# Mutations in a minibinder against a SchA/CurD-like protein

The target is a SchA/CurD-like domain-containing protein from Actinomycetes.

Target sequence: MQRYAITFEIRQGTQAAVRELLSGYAPPEWETADGTRLLSTSIFMKDTTVIRVIEIDGSLPSVMRHLAAQPSIQKLERELDPYLATPRDMSTPEGARAFFVSALMEHVTTRVAEPVR

Starting binder sequence: SLPALEKRLEDVYWEFYFAYGAYVLAEEQGEGMTPQDIKELKAEIDGLWPEYYALKAAIARAKQ

Predicted complex (target, then binder):
């Protein structure tokens, strides 16, 4: 199982609107065609800072292709764009890279409790 | 048709966005992906970029 996180800032004053958007969107299908599973999505907010975390079992490329094809996810990302403090500039490779370099969080460690008998 | 072109453009945009996110993650952190996975992502991205611009040009011509 792998865990991935992004962080980004939203515009001051938009916290309530963003909270409503991120809590209300329709969930994606939880399994991809090749059997990779999206196990959970979690979103955290502190003031204007947002953190989005996913847990997957399988292939990250497979999950990403799956999410890209989900109408509910396309809608969420499109509706989120105007609230971002720094716009996502996908018009050039440099702009796209700059967004992800700023947003992707390093996975430092995961510790899992032993199952209770 | 124009609606079909615009639909495909939006699909390609998000395919590129999510694929590129995975690719940058692999480059920066390497976690959860094999060298073959990274190569396949790069190939996917390299194919999507030209298609995106071709669609934008076709849409612009259709709106003339």
């Amino acid at each position: 199982m792998q865990r991935y996180a992004i962080t980004f800032e939203i515009r001051q004053g938009t916290q309530a609107a963003v909270r409503e958007l991120l809590s209300g969107y329709a969930p994606p299908e939880w399994e991809t065609a090749d059997g990779t599973r999206l196990l959970s999505t979690s979103i955290f907010m502190k003031d204007t800072t947002v953190i989005r975390v996913i847990e997957i079992d399988g292939s990250l490329p497979s999950v990403m292709r799956h999410l890209a094809a989900q109408p509910s996810i396309q809608k969420l990302e499109r509706e989120l764009d105007p609230y971002l403090a720094t716009p996502r500039d996908m018009s050039t490779p440099e702009g796209a890279r700059a967004f992800f370099v700023s947003a992707l969080m390093e996975h430092v460690t995961t510790r899992v409790a032993e199952p209770v008998r | 048709s124009l609606p079909a072109l615009e639909k495909r453009l939006e699909d390609v945009y998000w395919e590129f966005y999510f694929a590129y996110g995975a690719y940058v993650l692999a480059e920066e952190q390497g976690e959860g992906m094999t060298p073959q996975d990274i190569k396949e992502l790069k190939a996917e991205i390299d194919g999507l970029w030209p298609e995106y611009y071709a669609l934008k040009a076709a849409i612009a011509r259709a709106k003339q």

All structures and outcomes described here are computed predictions, and none comes from an experiment.

## Trial 1: E31→A

E31→A scores above the starting design and becomes the parent sequence. In the loop between the binder's two helices, glutamate only grazes target Y4 and H107, whereas alanine rests against Y4. A methyl group probably fits beside this aromatic ring more easily than a longer, charged side chain that prefers water.

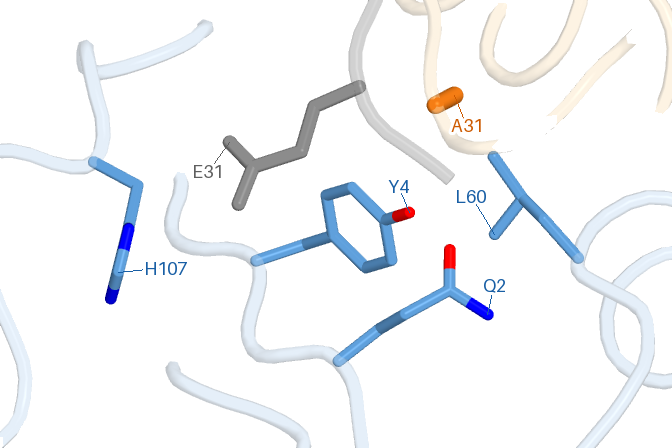
E31→A, with the old side chain in gray, the new one in orange, and target Q2, Y4, L60 and H107 in blue. Each close-up shows one of several predicted models, with close polar atoms joined by dashes; the text counts only contacts that most of the models share.

## Trial 2: L25→Y + Y53→M

L25→Y + Y53→M is predicted to be neutral, so the parent sequence stands. On binder helix 1, Y25 meets target Y4, L60 and L104, just as leucine does. On helix 2, methionine lacks a hydroxyl and gives up the hydrogen bond from Y53 to the backbone of target S91. Both mutations may be harmless, or their effects may cancel.

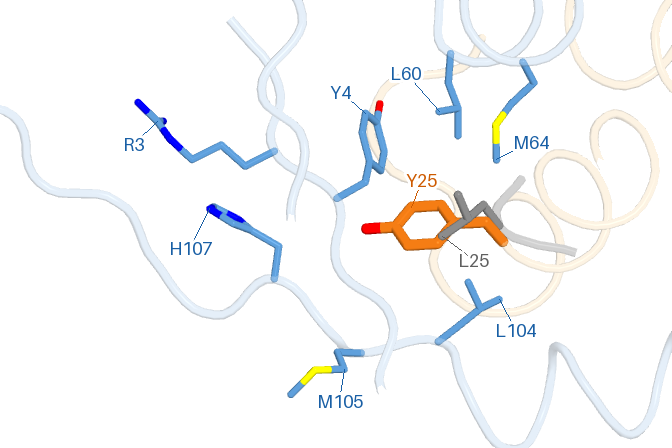
L25→Y among target Y4, L60, M64 and L104.

## Trial 3: W49→F

W49→F scores level with the parent sequence and is not kept. Tryptophan on helix 2 covers target S91, T92 and P93. The smaller phenylalanine retains T92 and P93, and binder Y20 also reaches P93. The full indole ring appears dispensable here.

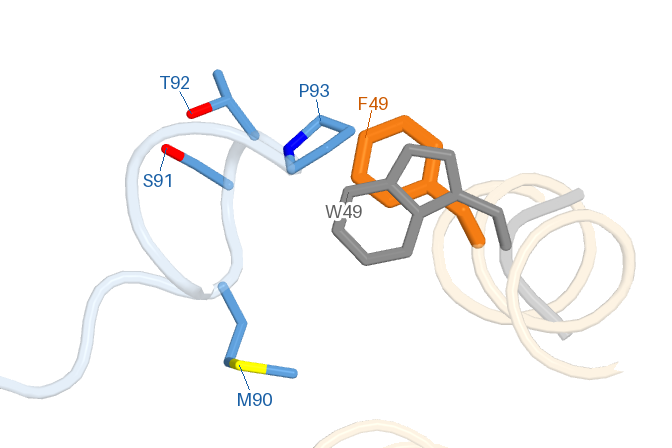
W49→F beside target M90, S91, T92 and P93.

## Trial 4: Q29→E

Q29→E is expected to hurt and is dropped. At the end of helix 1, glutamine forms a hydrogen bond with the backbone of target M105, while glutamate only brushes the stretch from L104 to H107. An amide can donate a hydrogen bond and a carboxylate cannot, so the cost may come from losing this bond with no other in its place.

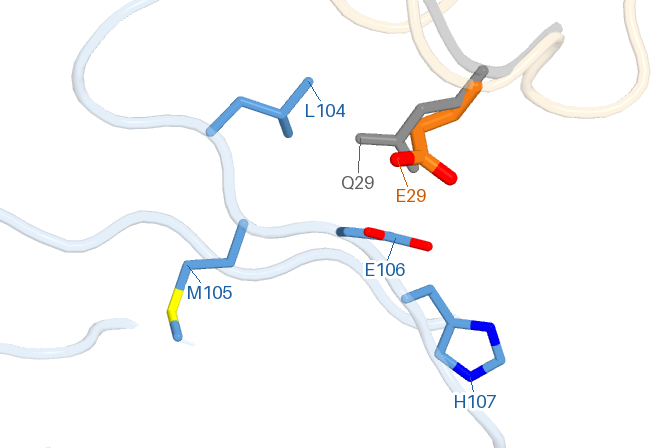
Q29→E alongside target L104, M105, E106 and H107.

## Trial 5: E28→V

The mutation E28→V scores below the parent sequence, which is retained. On helix 1, E28 makes only glancing contact with target V101, and valine finds no lasting partner. This small difference does not explain the result. E28 does form a salt bridge with target R97 in the starting design, so negative charge may be useful in this region.

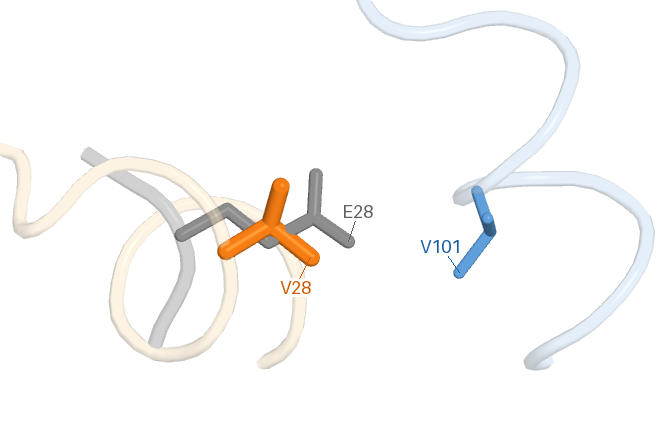
E28→V near target V101.

## Trial 6: A22→F

A22→F is predicted to be strongly deleterious and is discarded. Alanine on helix 1 sits against target L60 and M64, and phenylalanine extends the contact to P61. Further along the helix, however, binder D11 loses its hydrogen bond to target Q74, and binder F18 parts from target E77. The ring may act as a wedge where alanine lets the helices lie close.

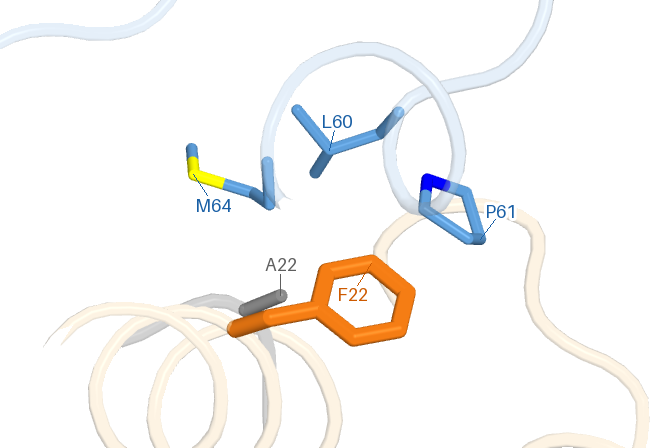
A22→F facing target L60, P61 and M64.

## Trial 7: E10→Y

With E10→Y, the design scores far below the parent sequence and is set aside. Glutamate, early in helix 1, forms a salt bridge with target R78. Tyrosine lies against target Q74 and R78 but has no charge to pair with the arginine. Binder D11, F18 and Y20 also lose their respective contacts with target Q74, E77 and F100, suggesting that the salt bridge helps position much of the helix.

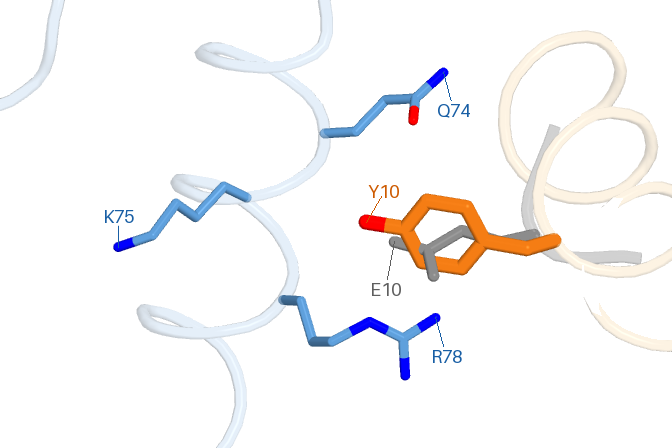
E10→Y with target Q74, K75 and R78.

## Trial 8: A31→M

A31→M is expected to hurt considerably, and alanine stays. The loop residue trades its contact with target Y4 for one with H107, and the distant hydrogen bond between binder D11 and target Q74 disappears. Methionine is nonpolar like alanine, so its length is the likelier problem.

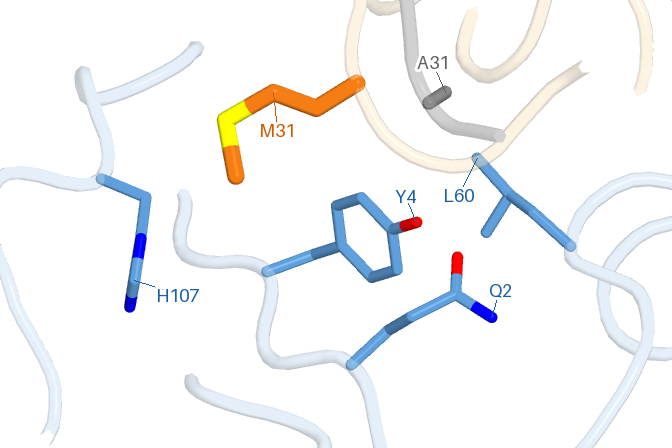
A31→M near target Q2, Y4, L60 and H107.

## Trial 9: A31→W

A31→W scores far below the parent sequence and is not carried forward. Tryptophan spreads from the loop across target Q2, R3 and Y4, where alanine meets only Y4. Yet binder D11, F18 and Y20 separate from target Q74, E77 and F100, respectively. Together with glutamate and methionine, this suggests that position 31 needs a small residue, even when a larger one offers more local contact.

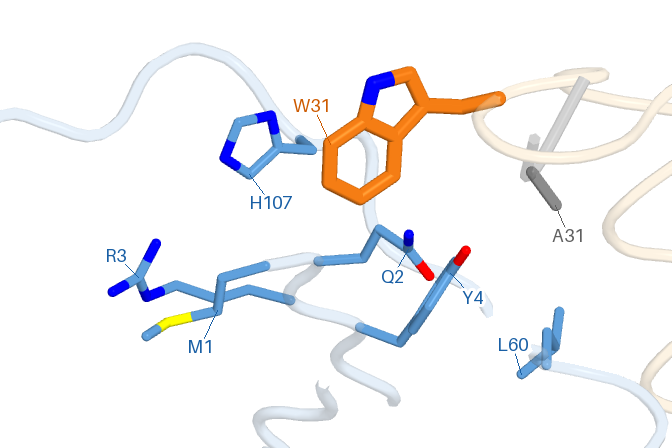
A31→W with target M1, Q2, R3, Y4, L60 and H107.

## Trial 10: L25→I

L25→I is predicted to be beneficial and enters the parent sequence. Both isomers touch target Y4, L60 and L104 from helix 1. Around them, binder E28 and Q29 replace V24 against target L104, and binder L41 meets target P61. A small adjustment in fit may be responsible, although the unchanged partners of residue 25 give no clear explanation.

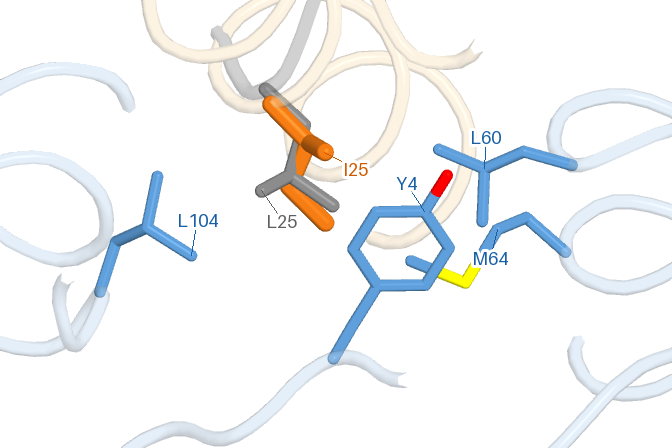
L25→I among target Y4, L60, M64 and L104.

## Trial 11: A19→L + W49→Y

Together, A19→L + W49→Y are expected to help, and both join the parent sequence. On helix 1, leucine reaches target R65, whereas alanine has no consistent partner. On helix 2, tyrosine keeps a ring against target T92 and P93, gives up packing against S91, and adds a hydrogen bond to the T92 backbone. Either the added nonpolar surface or the hydroxyl could contribute, and this trial cannot separate them.

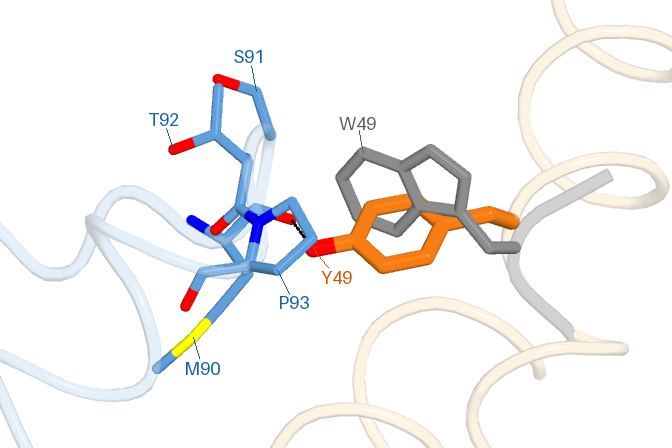
W49→Y beside target M90, S91, T92 and P93.

## Trial 12: F16→I

F16→I scores above the parent sequence and is carried forward. Phenylalanine on helix 1 lies against target M90 and A96, while isoleucine merely skims M90. Binder Y13 now hydrogen-bonds to the backbone of target M90, binder Y52 meets target S91, and binder E10 settles against target R78, although binder L19 leaves target R65. Removing the ring plausibly lets neighboring side chains approach the target loop.

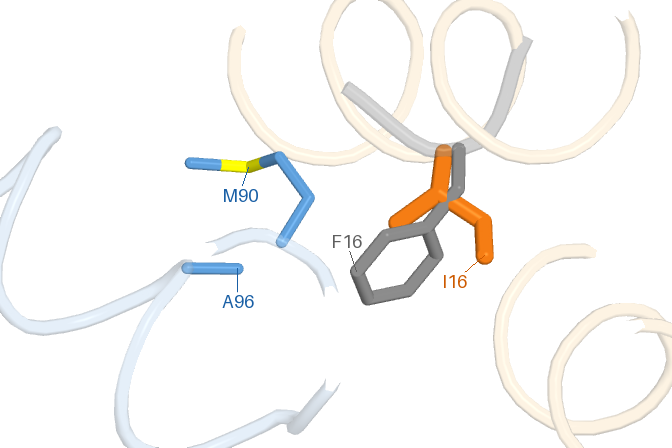
F16→I near target M90 and A96.

## Trial 13: D11→N

The prediction for D11→N is neutral, and aspartate remains. Both side chains hydrogen-bond from helix 1 to target Q74. Because that partner is uncharged, a polar group of similar size seems sufficient, with or without a negative charge.

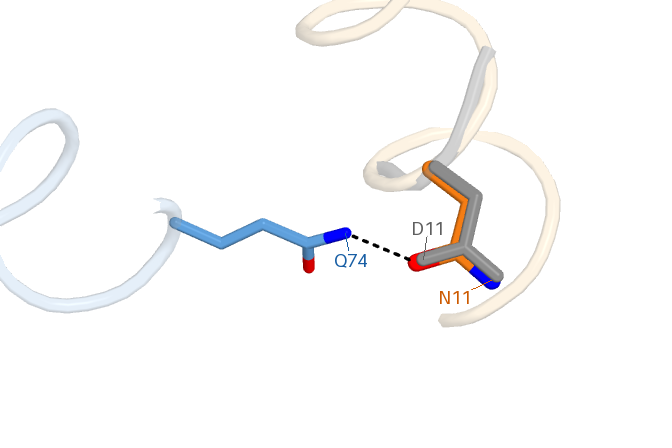
D11→N opposite target Q74.

## Trial 14: I25→K

I25→K is expected to neither help nor hurt, so isoleucine stays. Lysine keeps the helix 1 contacts with target Y4, L60 and L104, presumably through its methylene groups. Other changes may balance: binder Q29 gains a hydrogen bond to the backbone of target H107, for example, while binder A22 loses target M64. Since lysine matches isoleucine, branching does not appear to be a requirement here.

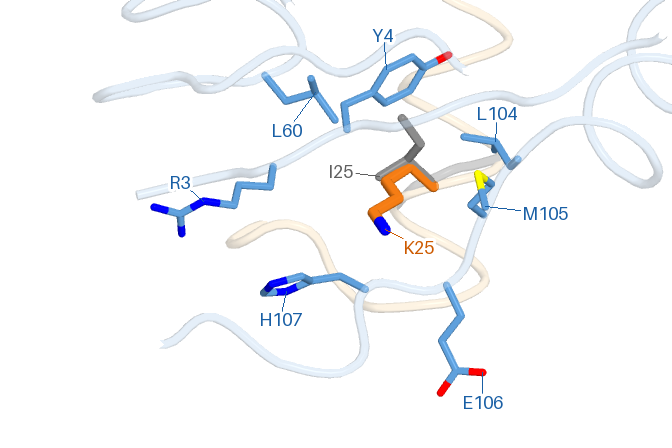
I25→K among target Y4, L60, L104 and H107.

## Trial 15: Q29→E

On the current parent sequence, Q29→E is predicted to be neutral and is not adopted. The hydrogen bond to the backbone of target M105 gives way to one with the backbone of H107, and binder A31 leaves target Y4. The substitute bond, absent in trial 4, may explain why the same mutation is now tolerated.

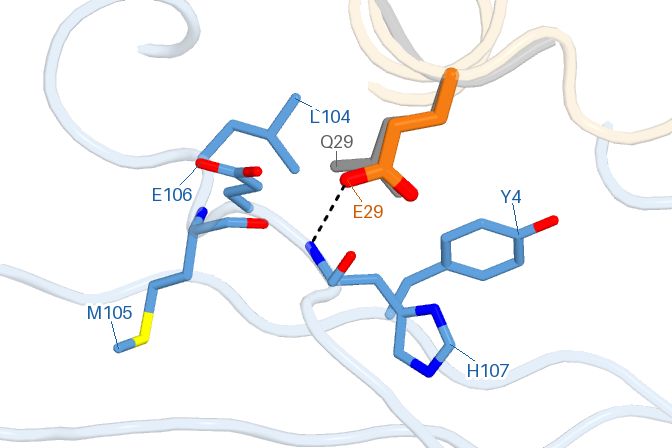
Q29→E with target Y4, L104, M105, E106 and H107.

## Trial 16: F18→W + V24→K

The double mutation F18→W + V24→K scores about the same as the parent sequence, and neither change is kept. On helix 1, tryptophan occupies the same largely nonpolar patch as phenylalanine, formed by target M64, L67, A68, I73 and E77. Lysine, like valine, touches target F100. These preserved contacts may be why the pair is tolerated, despite losses that include the salt bridge from binder E27 to target R97.

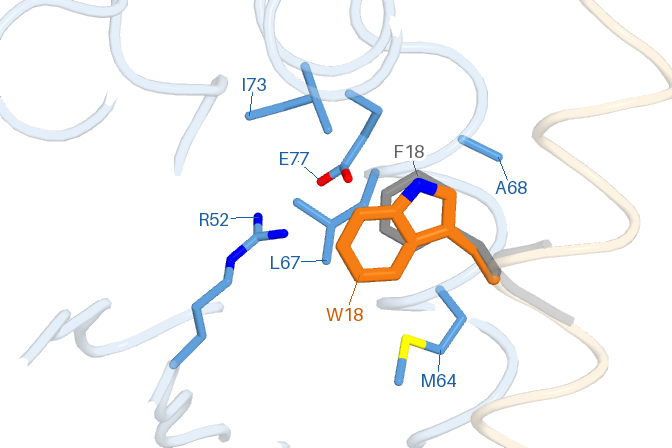
F18→W among target R52, M64, L67, A68, I73 and E77.

## Trial 17: D37→E + P50→A

D37→E + P50→A is expected to make little difference, leaving the parent sequence unchanged. Neither helix 2 position holds a contact with the target before or after. Both new residues generally suit helices better, but no net benefit shows, and contacts elsewhere are a mix of gains and losses.

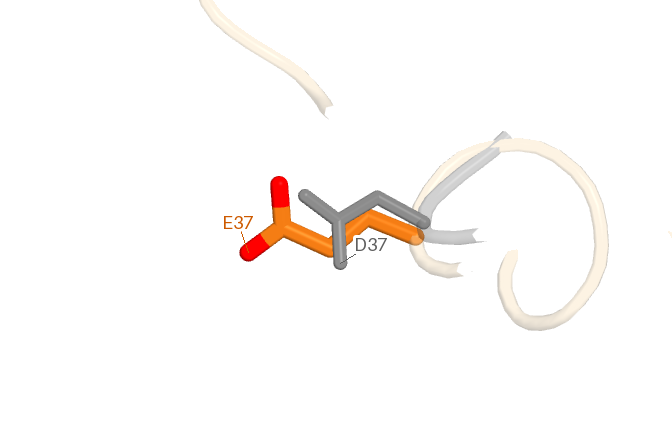
D37→E, with no target residue close enough to be drawn.

## Trial 18: A57→E

A57→E scores on a par with the parent sequence and is left out. Late in helix 2, neither alanine nor glutamate engages the target, so the added charge probably stays in water.

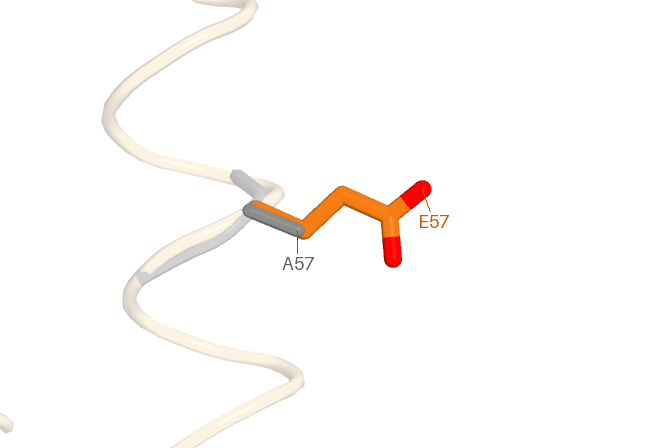
A57→E, with no target residue within drawing range.

## The final design

The best design comes from trial 12 and carries F16→I + A19→L + L25→I + E31→A + W49→Y. It scores far above the starting design, and its interface is predicted with confidence.

Final binder sequence: SLPALEKRLEDVYWEIYFLYGAYVIAEEQGAGMTPQDIKELKAEIDGLYPEYYALKAAIARAKQ

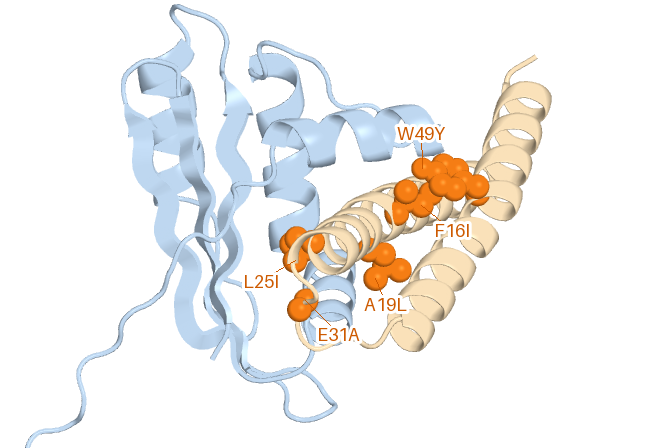
The final complex, with the target in pale blue, the binder in pale orange, and side chains that differ from the start as orange spheres.

## What this target wants from a binder

The predictions favor a long helix with an aromatic and aliphatic face. Binder W14 and F18 lie against the target helices spanning M64 to R78, while binder Y17, Y20 and V24 gather around target F100. Binder position 25 needs a side chain that can present hydrocarbon to target Y4, L60 and L104, with isoleucine preferred to leucine and lysine comparable to isoleucine.

Polar contacts flank this face. The models favor glutamate at binder position 10 for target R78, aspartate or asparagine at 11 for target Q74, glutamate over valine at 28, and a side chain at 29 that bonds to the target backbone. Binder Y13, Y49, Y52 and Y53 line the target segment from M90 to P93, offering rings for packing and hydroxyls for backbone hydrogen bonds. Nearby, isoleucine is preferred to phenylalanine at binder position 16.

The changes to avoid most are bulk at binder positions 22 and 31, where alanine scores best, and loss of the salt bridge at position 10. Every strongly deleterious mutation also breaks the bond between binder D11 and target Q74, even from far away. The predictions thus favor side chains that keep the whole helix seated over those that enlarge a single local contact.